# Mutating a nanobody against a Phycisphaerae cupin domain protein

The target was a cupin domain protein from unclassified Phycisphaerae.

Target sequence: MPAVLFDPSAAAIANLAELISTVPGGIVSKVLFKSGGVQQTLFALDAGQSIREHRVPYAAIVQVIDGSLNFRVGQRVYEMKTHDWLLMPADAPHALDAPGPARFLLTLMGAG

Starting nanobody, numbered sequentially: DVQLVESGGGSVQAGGSLRLSCAASGKTLSDYVAGWFRQAPGKEREGVAAGAWKGGTKYYADSVKGRFTVSLDNAENTVYLQMNSLKPEDTALYYCAAGKGLPWAWILPEEIDYWGQGTQVTVSS

This is the structural model for those sequences.
Amino acid sequence: MPAVLFDPSAAAIANLAELISTVPGGIVSKVLFKSGGVQQTLFALDAGQSIREHRVPYAAIVQVIDGSLNFRVGQRVYEMKTHDWLLMPADAPHALDAPGPARFLLTLMGAG
Amino acid sequence: DVQLVESGGGSVQAGGSLRLSCAASGKTLSDYVAGWFRQAPGKEREGVAAGAWKGGTKYYADSVKGRFTVSLDNAENTVYLQMNSLKPEDTALYYCAAGKGLPWAWILPEEIDYWGQGTQVTVSS
Repeated sequence: MPAVLFDPSAAAIANLAELISTVPGGIVSKVLFKSGGVQQTLFALDAGQSIREHRVPYAAIVQVIDGSLNFRVGQRVYEMKTHDWLLMPADAPHALDAPGPARFLLTLMGAG
Repeated sequence: DVQLVESGGGSVQAGGSLRLSCAASGKTLSDYVAGWFRQAPGKEREGVAAGAWKGGTKYYADSVKGRFTVSLDNAENTVYLQMNSLKPEDTALYYCAAGKGLPWAWILPEEIDYWGQGTQVTVSS
């Protein structure tokens, strides 16, 4: 399987909720697109999973596909639901947890 | 300084299994997000599986979920990749990698702090 599912030289359509599913006790990722300084990655978190606080040197957008996420950026916590959109500045410390199963799309800008 | 040494690669028929090992020196792997990337010819290096070992969280690429398992042996300071139900598309050079606290699924290869030299896995149909 290639690292990038879609090539920008051709039109494509997909239902994001059909492209990824959870694994018991873990987090699954799938890179959809990496071109032009943009990388898009799907994530699926089993219930109770979390991603500990970290930083990335790129601005990022989180779009919830389904489920709910508690997303911390700096000192603020955002309770994100399906279709919510969150912009995070580069280098902002952030963390998240999924009380129930959740899936989201991460877009990194300036990644190459 | 840290050194990561992979072993366990080889050739196997589709449906078979292999176990990769990555022994580390100089740093305690449980303090890192540590795991595996792979690179097939003509493709970009991609994350395969990793763990945030302090918290016990494990990350898997969708392409390997349910087939591959990542684990850490603290006493041996070694991270393992158990690869089951291997497919020809799993053929690649597999690299051990370790980085500061970031999920490998979000880490571009240029964000990784330490790399091994790689071990080849070849799966024939």

Every structure and outcome here was predicted by a model, and none was measured in a lab.

## Step 1: p.Tyr59Glu, p.Leu108Glu and p.Glu111Asp

The binder's Tyr59 rested against target Ile27, while its Leu108 packed against target Tyr58 and its Glu111 hydrogen-bonded to that tyrosine. The binder bearing these mutations was predicted to engage the target far less tightly than the baseline (the best design so far, here the starting nanobody). No reliable pose emerged. Putting charges at two greasy contacts was plausibly costly.

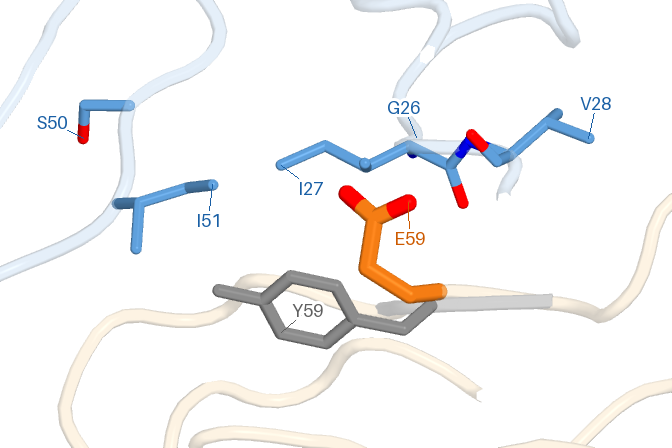
p.Tyr59Glu overlaid on the earlier pose near target Ile27 and Ile51, with the old side chain gray, the new one orange and target residues blue. The close-ups each come from a single predicted structure, whose polar contacts are dashed; only those that persist from model to model count as bonds in the text.

## Step 2: p.Lys58His, p.Tyr59Leu and p.Glu111Pro

Binder Lys58 made a backbone hydrogen bond with target Ile27, which Tyr59 also touched, and Glu111 bonded to target Tyr58. When these mutations were introduced, predicted binding declined sharply. Both Ile27 contacts survived, but Pro111 had no steady partner and binder Leu108 left target Tyr58. New contacts from binder Ile107 and Pro109 apparently could not compensate.

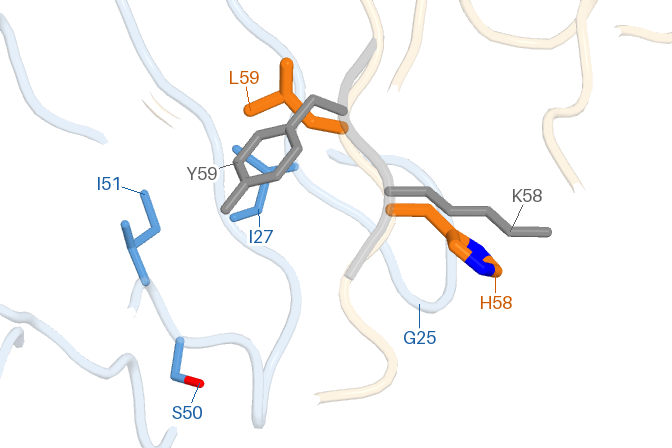
p.Lys58His and p.Tyr59Leu near target Ile27, Ser50 and Ile51.

## Step 3: p.Asp31Gln, p.Lys54Gln and p.Lys58Tyr

Binder Asp31 had no lasting contact, Lys54 grazed target Arg52, and Lys58 paired with target Ile27's backbone. This variant was predicted to underperform the baseline badly. The model could not place it with confidence, leaving the cause unclear.

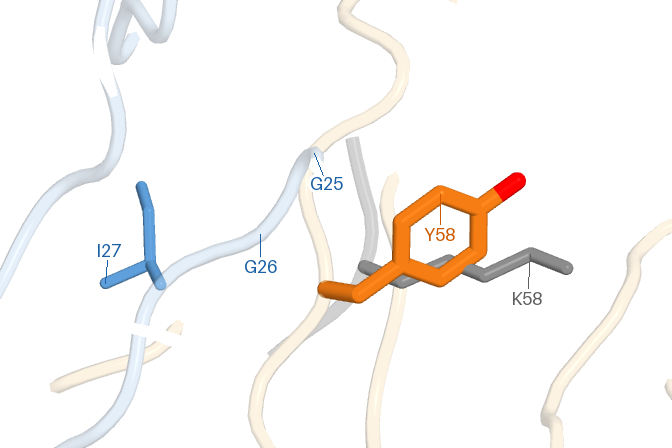
p.Lys58Tyr near target Gly25, Gly26 and Ile27.

## Step 4: p.Trp104Ala and p.Trp106Phe

Neither tryptophan in the binder's CDR3 loop touched the target consistently. Following these mutations, the target was expected to be bound much worse. No dependable pose remained. The contacts did not explain this, though alanine may have removed bulk the loop needed.

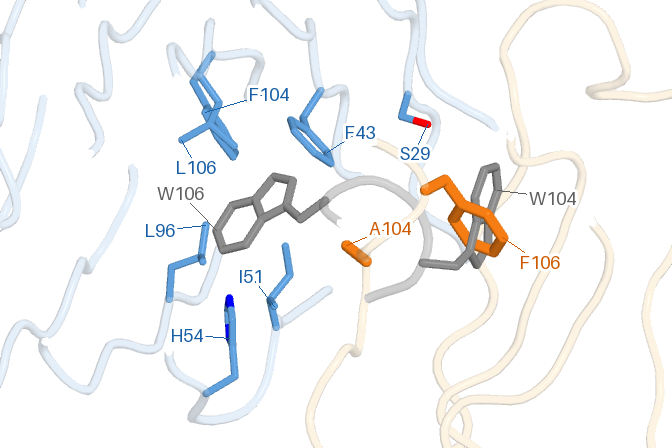
p.Trp104Ala and p.Trp106Phe overlaid on the earlier pose near target Ser29, Phe43 and His54.

## Step 5: p.Tyr59Lys and p.Pro109Thr

Binder Tyr59 leaned on target Ile27, and Pro109 brushed target Lys34. For this pair, the model expected binding to fall steeply. The pose became uncertain. Lysine may have replaced the aromatic ring poorly, and losing proline may have loosened CDR3.

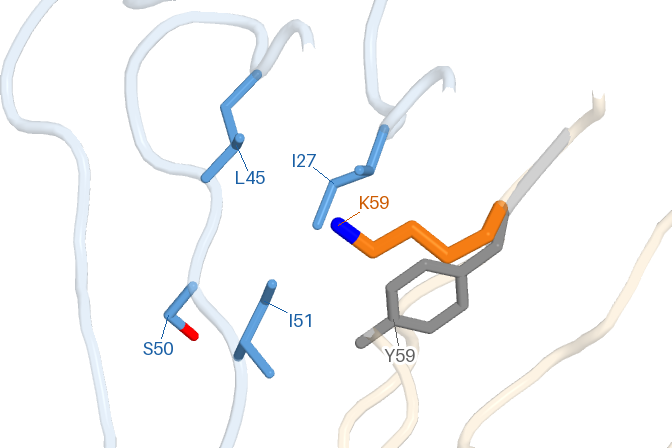
p.Tyr59Lys overlaid on the earlier pose near target Ile27, Leu45 and Ile51.

## Step 6: p.Lys58Met and p.Glu111Ile

Binder Lys58 and Glu111 hydrogen-bonded to target Ile27 and Tyr58, respectively. The variant's modelled interaction lost much of the baseline's strength. Without a trustworthy pose, neither mutation could be singled out.

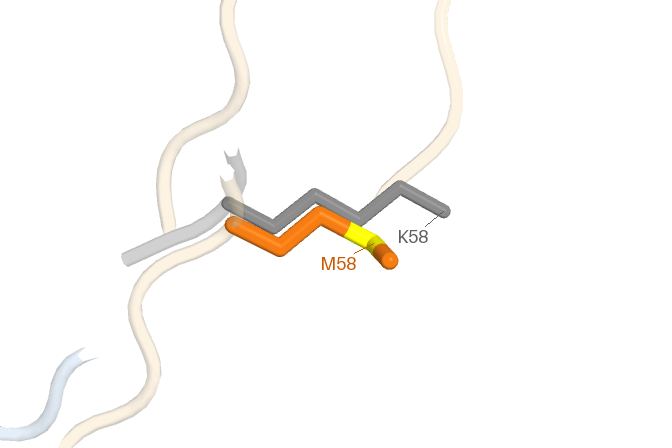
p.Lys58Met, with no target residue close enough to draw.

## Step 7: p.Tyr59Gly and p.Glu110Asp

Binder Tyr59 contacted target Ile27, while Glu110 only skimmed target Tyr58 and Ala111. The binder bearing both mutations was predicted to hold the target far less tightly. It found no convincing placement, perhaps because glycine left nothing to cover Ile27.

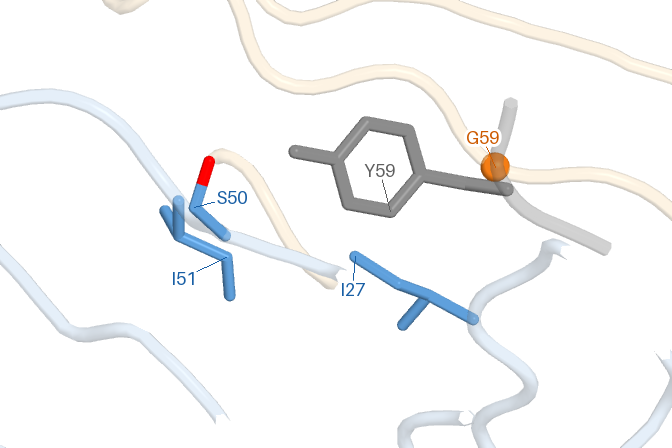
p.Tyr59Gly near target Ile27, Ser50 and Ile51.

## Step 8: p.Thr57Met and p.Leu108Phe

Binder Thr57 sat against target Ile27, and binder Leu108 against target Tyr58. When both were enlarged, predicted binding dropped heavily. No clear pose formed, and crowding at either site was a possible cause.

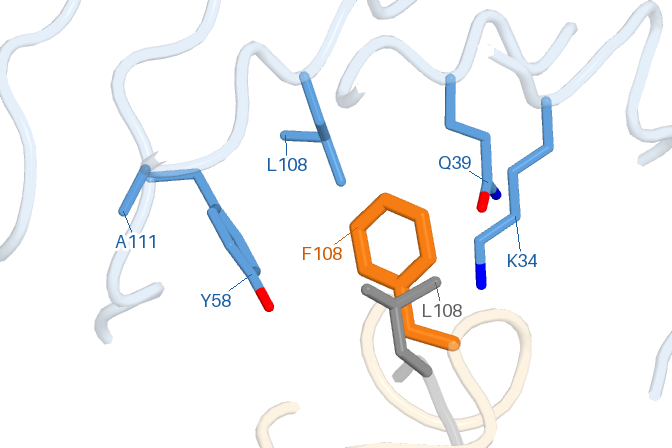
Binder p.Leu108Phe near target Gln39, Tyr58 and Leu108.

## Step 9: p.Pro103Leu and p.Trp106His

Binder Pro103 packed against target Ile51 and His54, while Trp106 had no steady partner. This variant roughly matched the baseline in predicted binding and was not kept. Leu103 retained Ile51 and traded His54 for target Phe43, which His106 also grazed. The exchange seemed about even.

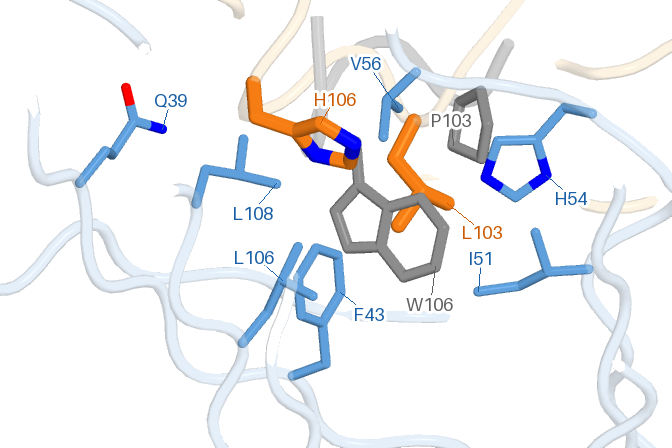
p.Pro103Leu and p.Trp106His near target Phe43, Ile51 and His54.

## Step 10: p.Tyr32Trp and p.Trp106Phe

Neither binder Tyr32, in CDR1, nor Trp106 made a stable target contact. Following these mutations, the target was expected to be bound better, and the variant became the baseline. Trp32 remained without a partner and Phe106 only brushed target Ser29, so any benefit may have come through loop shape. The result also cast suspicion on p.Trp104Ala in step 4.

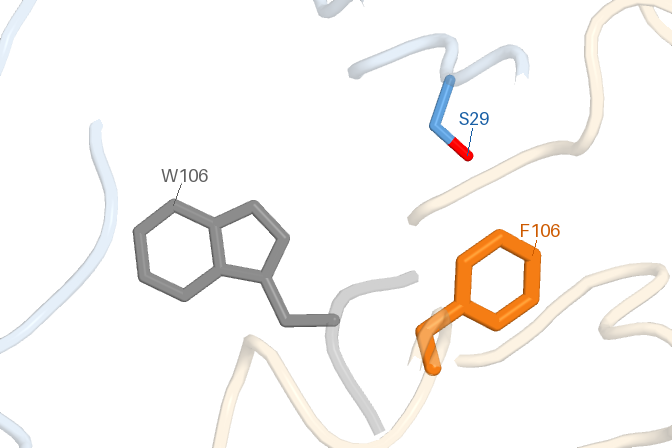
p.Trp106Phe near target Ser29, with the old binder overlaid on the new pose.

## Step 11: p.Gly101Glu and p.Leu108Val

Binder Gly101 lightly touched target Arg52 and His54, and binder Leu108 now packed against target Tyr58 and Leu108. For these mutations, the model expected binding to hold, and the baseline stayed. Val108 kept only Tyr58, which binder Glu111 also came to lean on, while Glu101 grazed His54. A smaller hydrophobic residue at 108 seemed tolerable here.

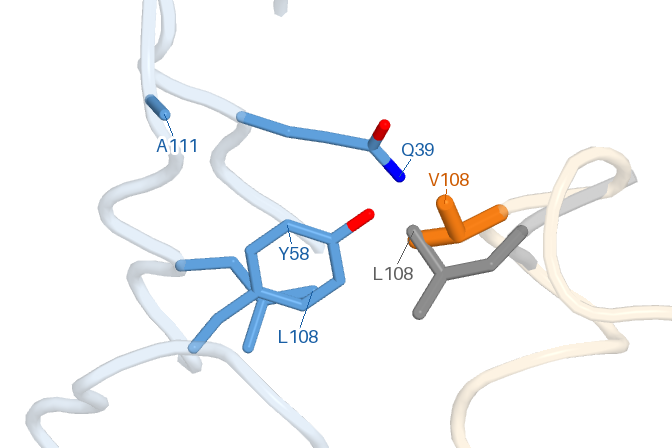
Binder p.Leu108Val near target Gln39, Tyr58 and Leu108.

## Step 12: p.Thr57Ser and p.Trp104Phe

Binder Thr57 touched target Ile27 and bonded to target Ser50's backbone. In this baseline, Trp104 nestled among target Phe43, Ile51, His54, Val56, His94, Leu96 and Leu106, hydrogen-bonding to both histidines. The variant's modelled interaction gained strength, making it the new baseline.

Ser57 kept threonine's contacts and added packing and a hydrogen bond with target Gln49. Phe104 stayed in the pocket, giving up Ile51, Leu96 and both hydrogen bonds, and binder Ile107 reached target Val31. The pocket may have needed aromatic bulk more than polar bonds, though neither mutation was tried alone.

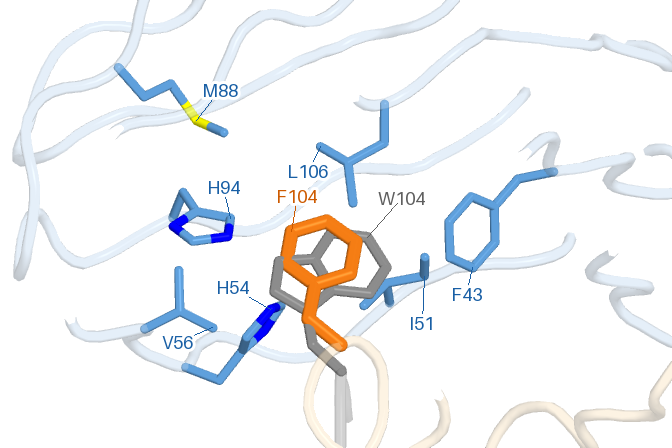
p.Trp104Phe among target Phe43, His54, Val56, His94 and Leu106.

## Step 13: p.Leu102Ser and p.Pro103Ile

Binder Leu102 now lacked a steady contact, and Pro103 rested on target Ile51. The binder bearing these mutations was predicted to engage the target less tightly. Ser102 met target Arg52 and His54, and Ile103 touched target Ile27 and Ile51, but binder Tyr59 lost its packing on both isoleucines. Ile103 may have displaced it.

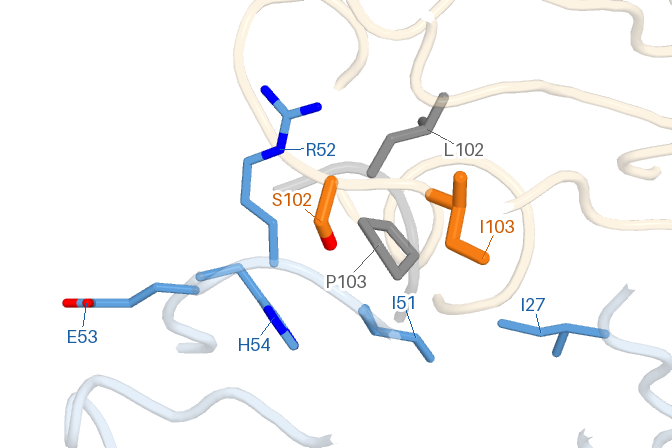
p.Pro103Ile and p.Leu102Ser near target Ile27, Ile51, Arg52 and His54.

## Step 14: p.Gly56Ser and p.Lys100Arg

Binder Gly56 just reached target Arg52, and Lys100 had no regular partner. When these mutations were introduced, predicted binding declined drastically. No credible pose remained, and such slight contacts offered no explanation.

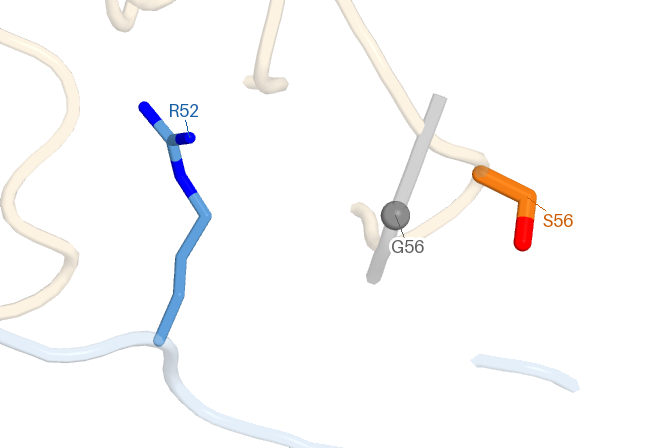
p.Gly56Ser near target Arg52.

## Step 15: p.Val33Thr and p.Gly56Ser

Binder Val33 made no consistent contact, while Gly56 skimmed target Arg52. This variant was predicted to underperform the baseline by a wide margin. Thr33 gained no partner, and binder Ser56 and Ala52 both pressed against Arg52. Two large losses sharing p.Gly56Ser suggested that CDR2 needed glycine's small size or flexibility.

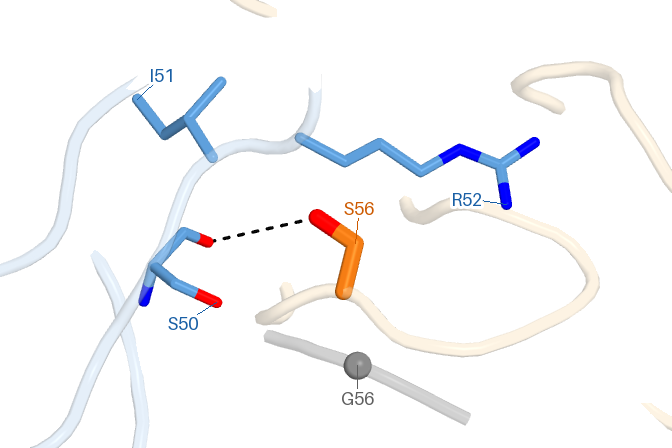
p.Gly56Ser near target Ser50, Ile51 and Arg52.

## Step 16: p.Ser57Asn and p.Lys58Leu

Binder Ser57 contacted target Ile27, Gln49 and Ser50, and Lys58 paired with Ile27's backbone. Following these mutations, the target was expected to be bound worse. Leu58 preserved the pairing, but Asn57 kept only the Ser50 bond. As with methionine earlier, a larger residue at 57 may have fitted poorly.

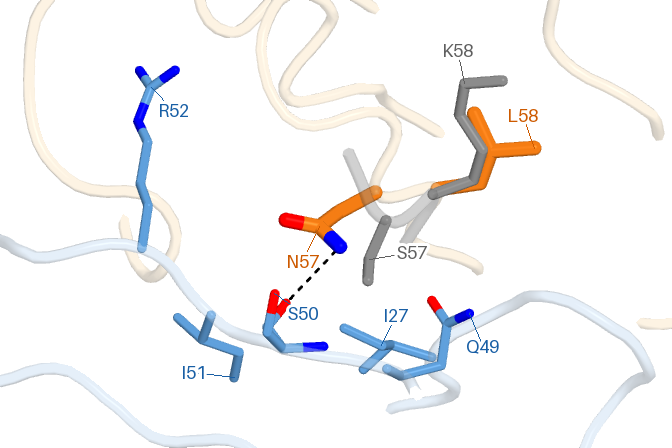
p.Ser57Asn and p.Lys58Leu near target Ile27, Gln49 and Ser50.

## Step 17: p.Tyr59Gly and p.Leu108Val

Binder Tyr59 covered target Ile27 and Ile51, and binder Leu108 touched target Tyr58 and Leu108. For this pair, the model expected binding to plunge. It settled on no pose. Since Val108 had been tolerated in step 11, losing the tyrosine was the likelier cause.

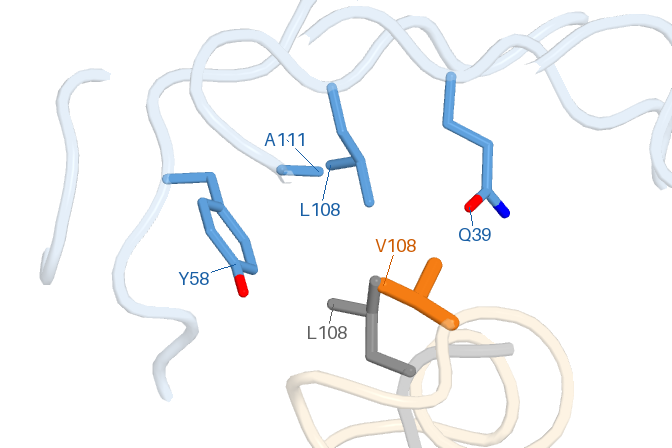
Binder p.Leu108Val near target Tyr58, Leu108 and Ala111.

## Step 18: p.Ala52Lys and p.Phe106Leu

Binder Ala52 and Phe106 made glancing contacts with target Arg52 and Ser29, respectively. The variant's modelled interaction lost a great deal of strength. Leu106 still brushed Ser29, but Lys52 put a positive charge against Arg52, and binder Ser57 lost its packing on target Gln49. Repulsion was a plausible cause.

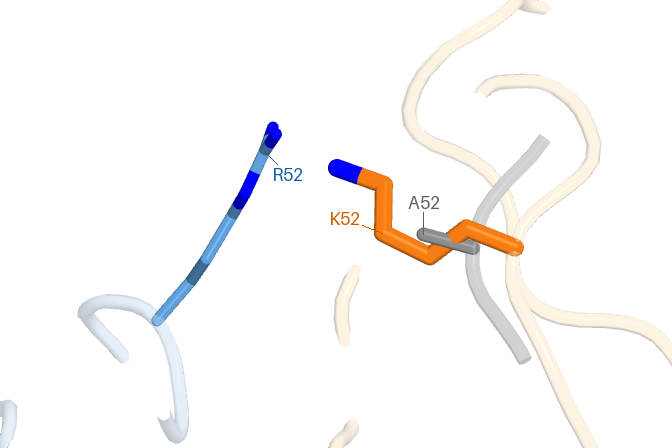
Binder p.Ala52Lys beside target Arg52.

## Step 19: p.Gly99Thr, p.Leu102Ser and p.Glu111Leu

Binder Gly99 and Leu102 had no lasting contacts, and Glu111 now lay against target Pro57. The binder bearing these mutations was predicted to engage the target more tightly, and it became the baseline.

Ser102 hydrogen-bonded to target His54, and Leu111 kept the Pro57 contact with a side chain better suited to that nonpolar ring. Thr99 had no steady partner. Binder Gly101 gained a backbone bond to target Arg52, and Phe104 traded target His94 for Ile51. Unlike in step 13, Ser102 had proline beside it, which may have helped position it.

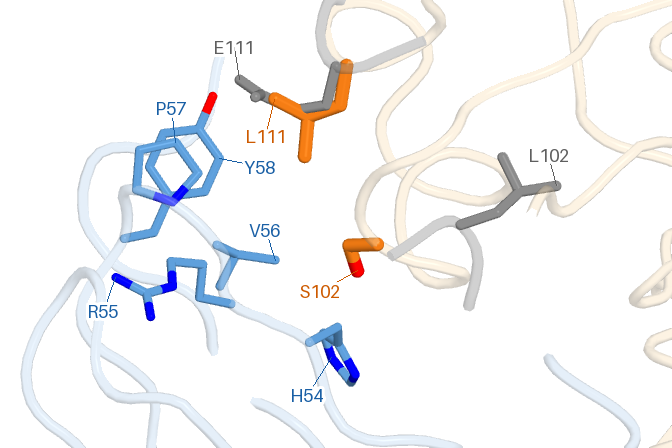
p.Glu111Leu and p.Leu102Ser near target His54, Val56, Pro57 and Tyr58.

## What the target wants from a binder

The best design combined the mutations from steps 10, 12 and 19. It had a confidently modelled interface and far better predicted binding than the start.

Final sequence: DVQLVESGGGSVQAGGSLRLSCAASGKTLSDWVAGWFRQAPGKEREGVAAGAWKGGSKYYADSVKGRFTVSLDNAENTVYLQMNSLKPEDTALYYCAATKGSPFAFILPELIDYWGQGTQVTVSS

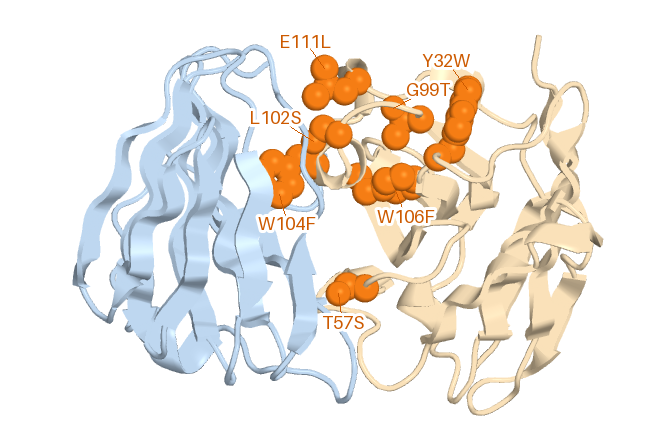
The final complex, with the target pale blue, the binder pale orange and side chains that differ from the start as orange spheres.

The predictions favored an interface in two parts. In one, binder Lys58, Tyr60 and Asp62 paired backbones with target Ile27 and Ser29, and Asp62 formed a salt bridge with target Lys30. Alongside them, a small hydroxyl residue at binder 57 reached target Gln49, and tyrosine at 59 covered target Ile27 and Ile51.

In the other, CDR3 placed an aromatic ring at 104 among target Phe43, His54, Val56 and Leu106. Binder Ser102 and Pro103 met His54, while aliphatic residues at 107, 108 and 111 covered target Val31, Tyr58 and Pro57, respectively.

The predictions disfavored replacing binder Gly56, Lys58 or Tyr59, enlarging residue 57, shrinking 104 to alanine, and putting positive charge beside target Arg52. Because mutations always came in groups, each of these preferences remained an inference.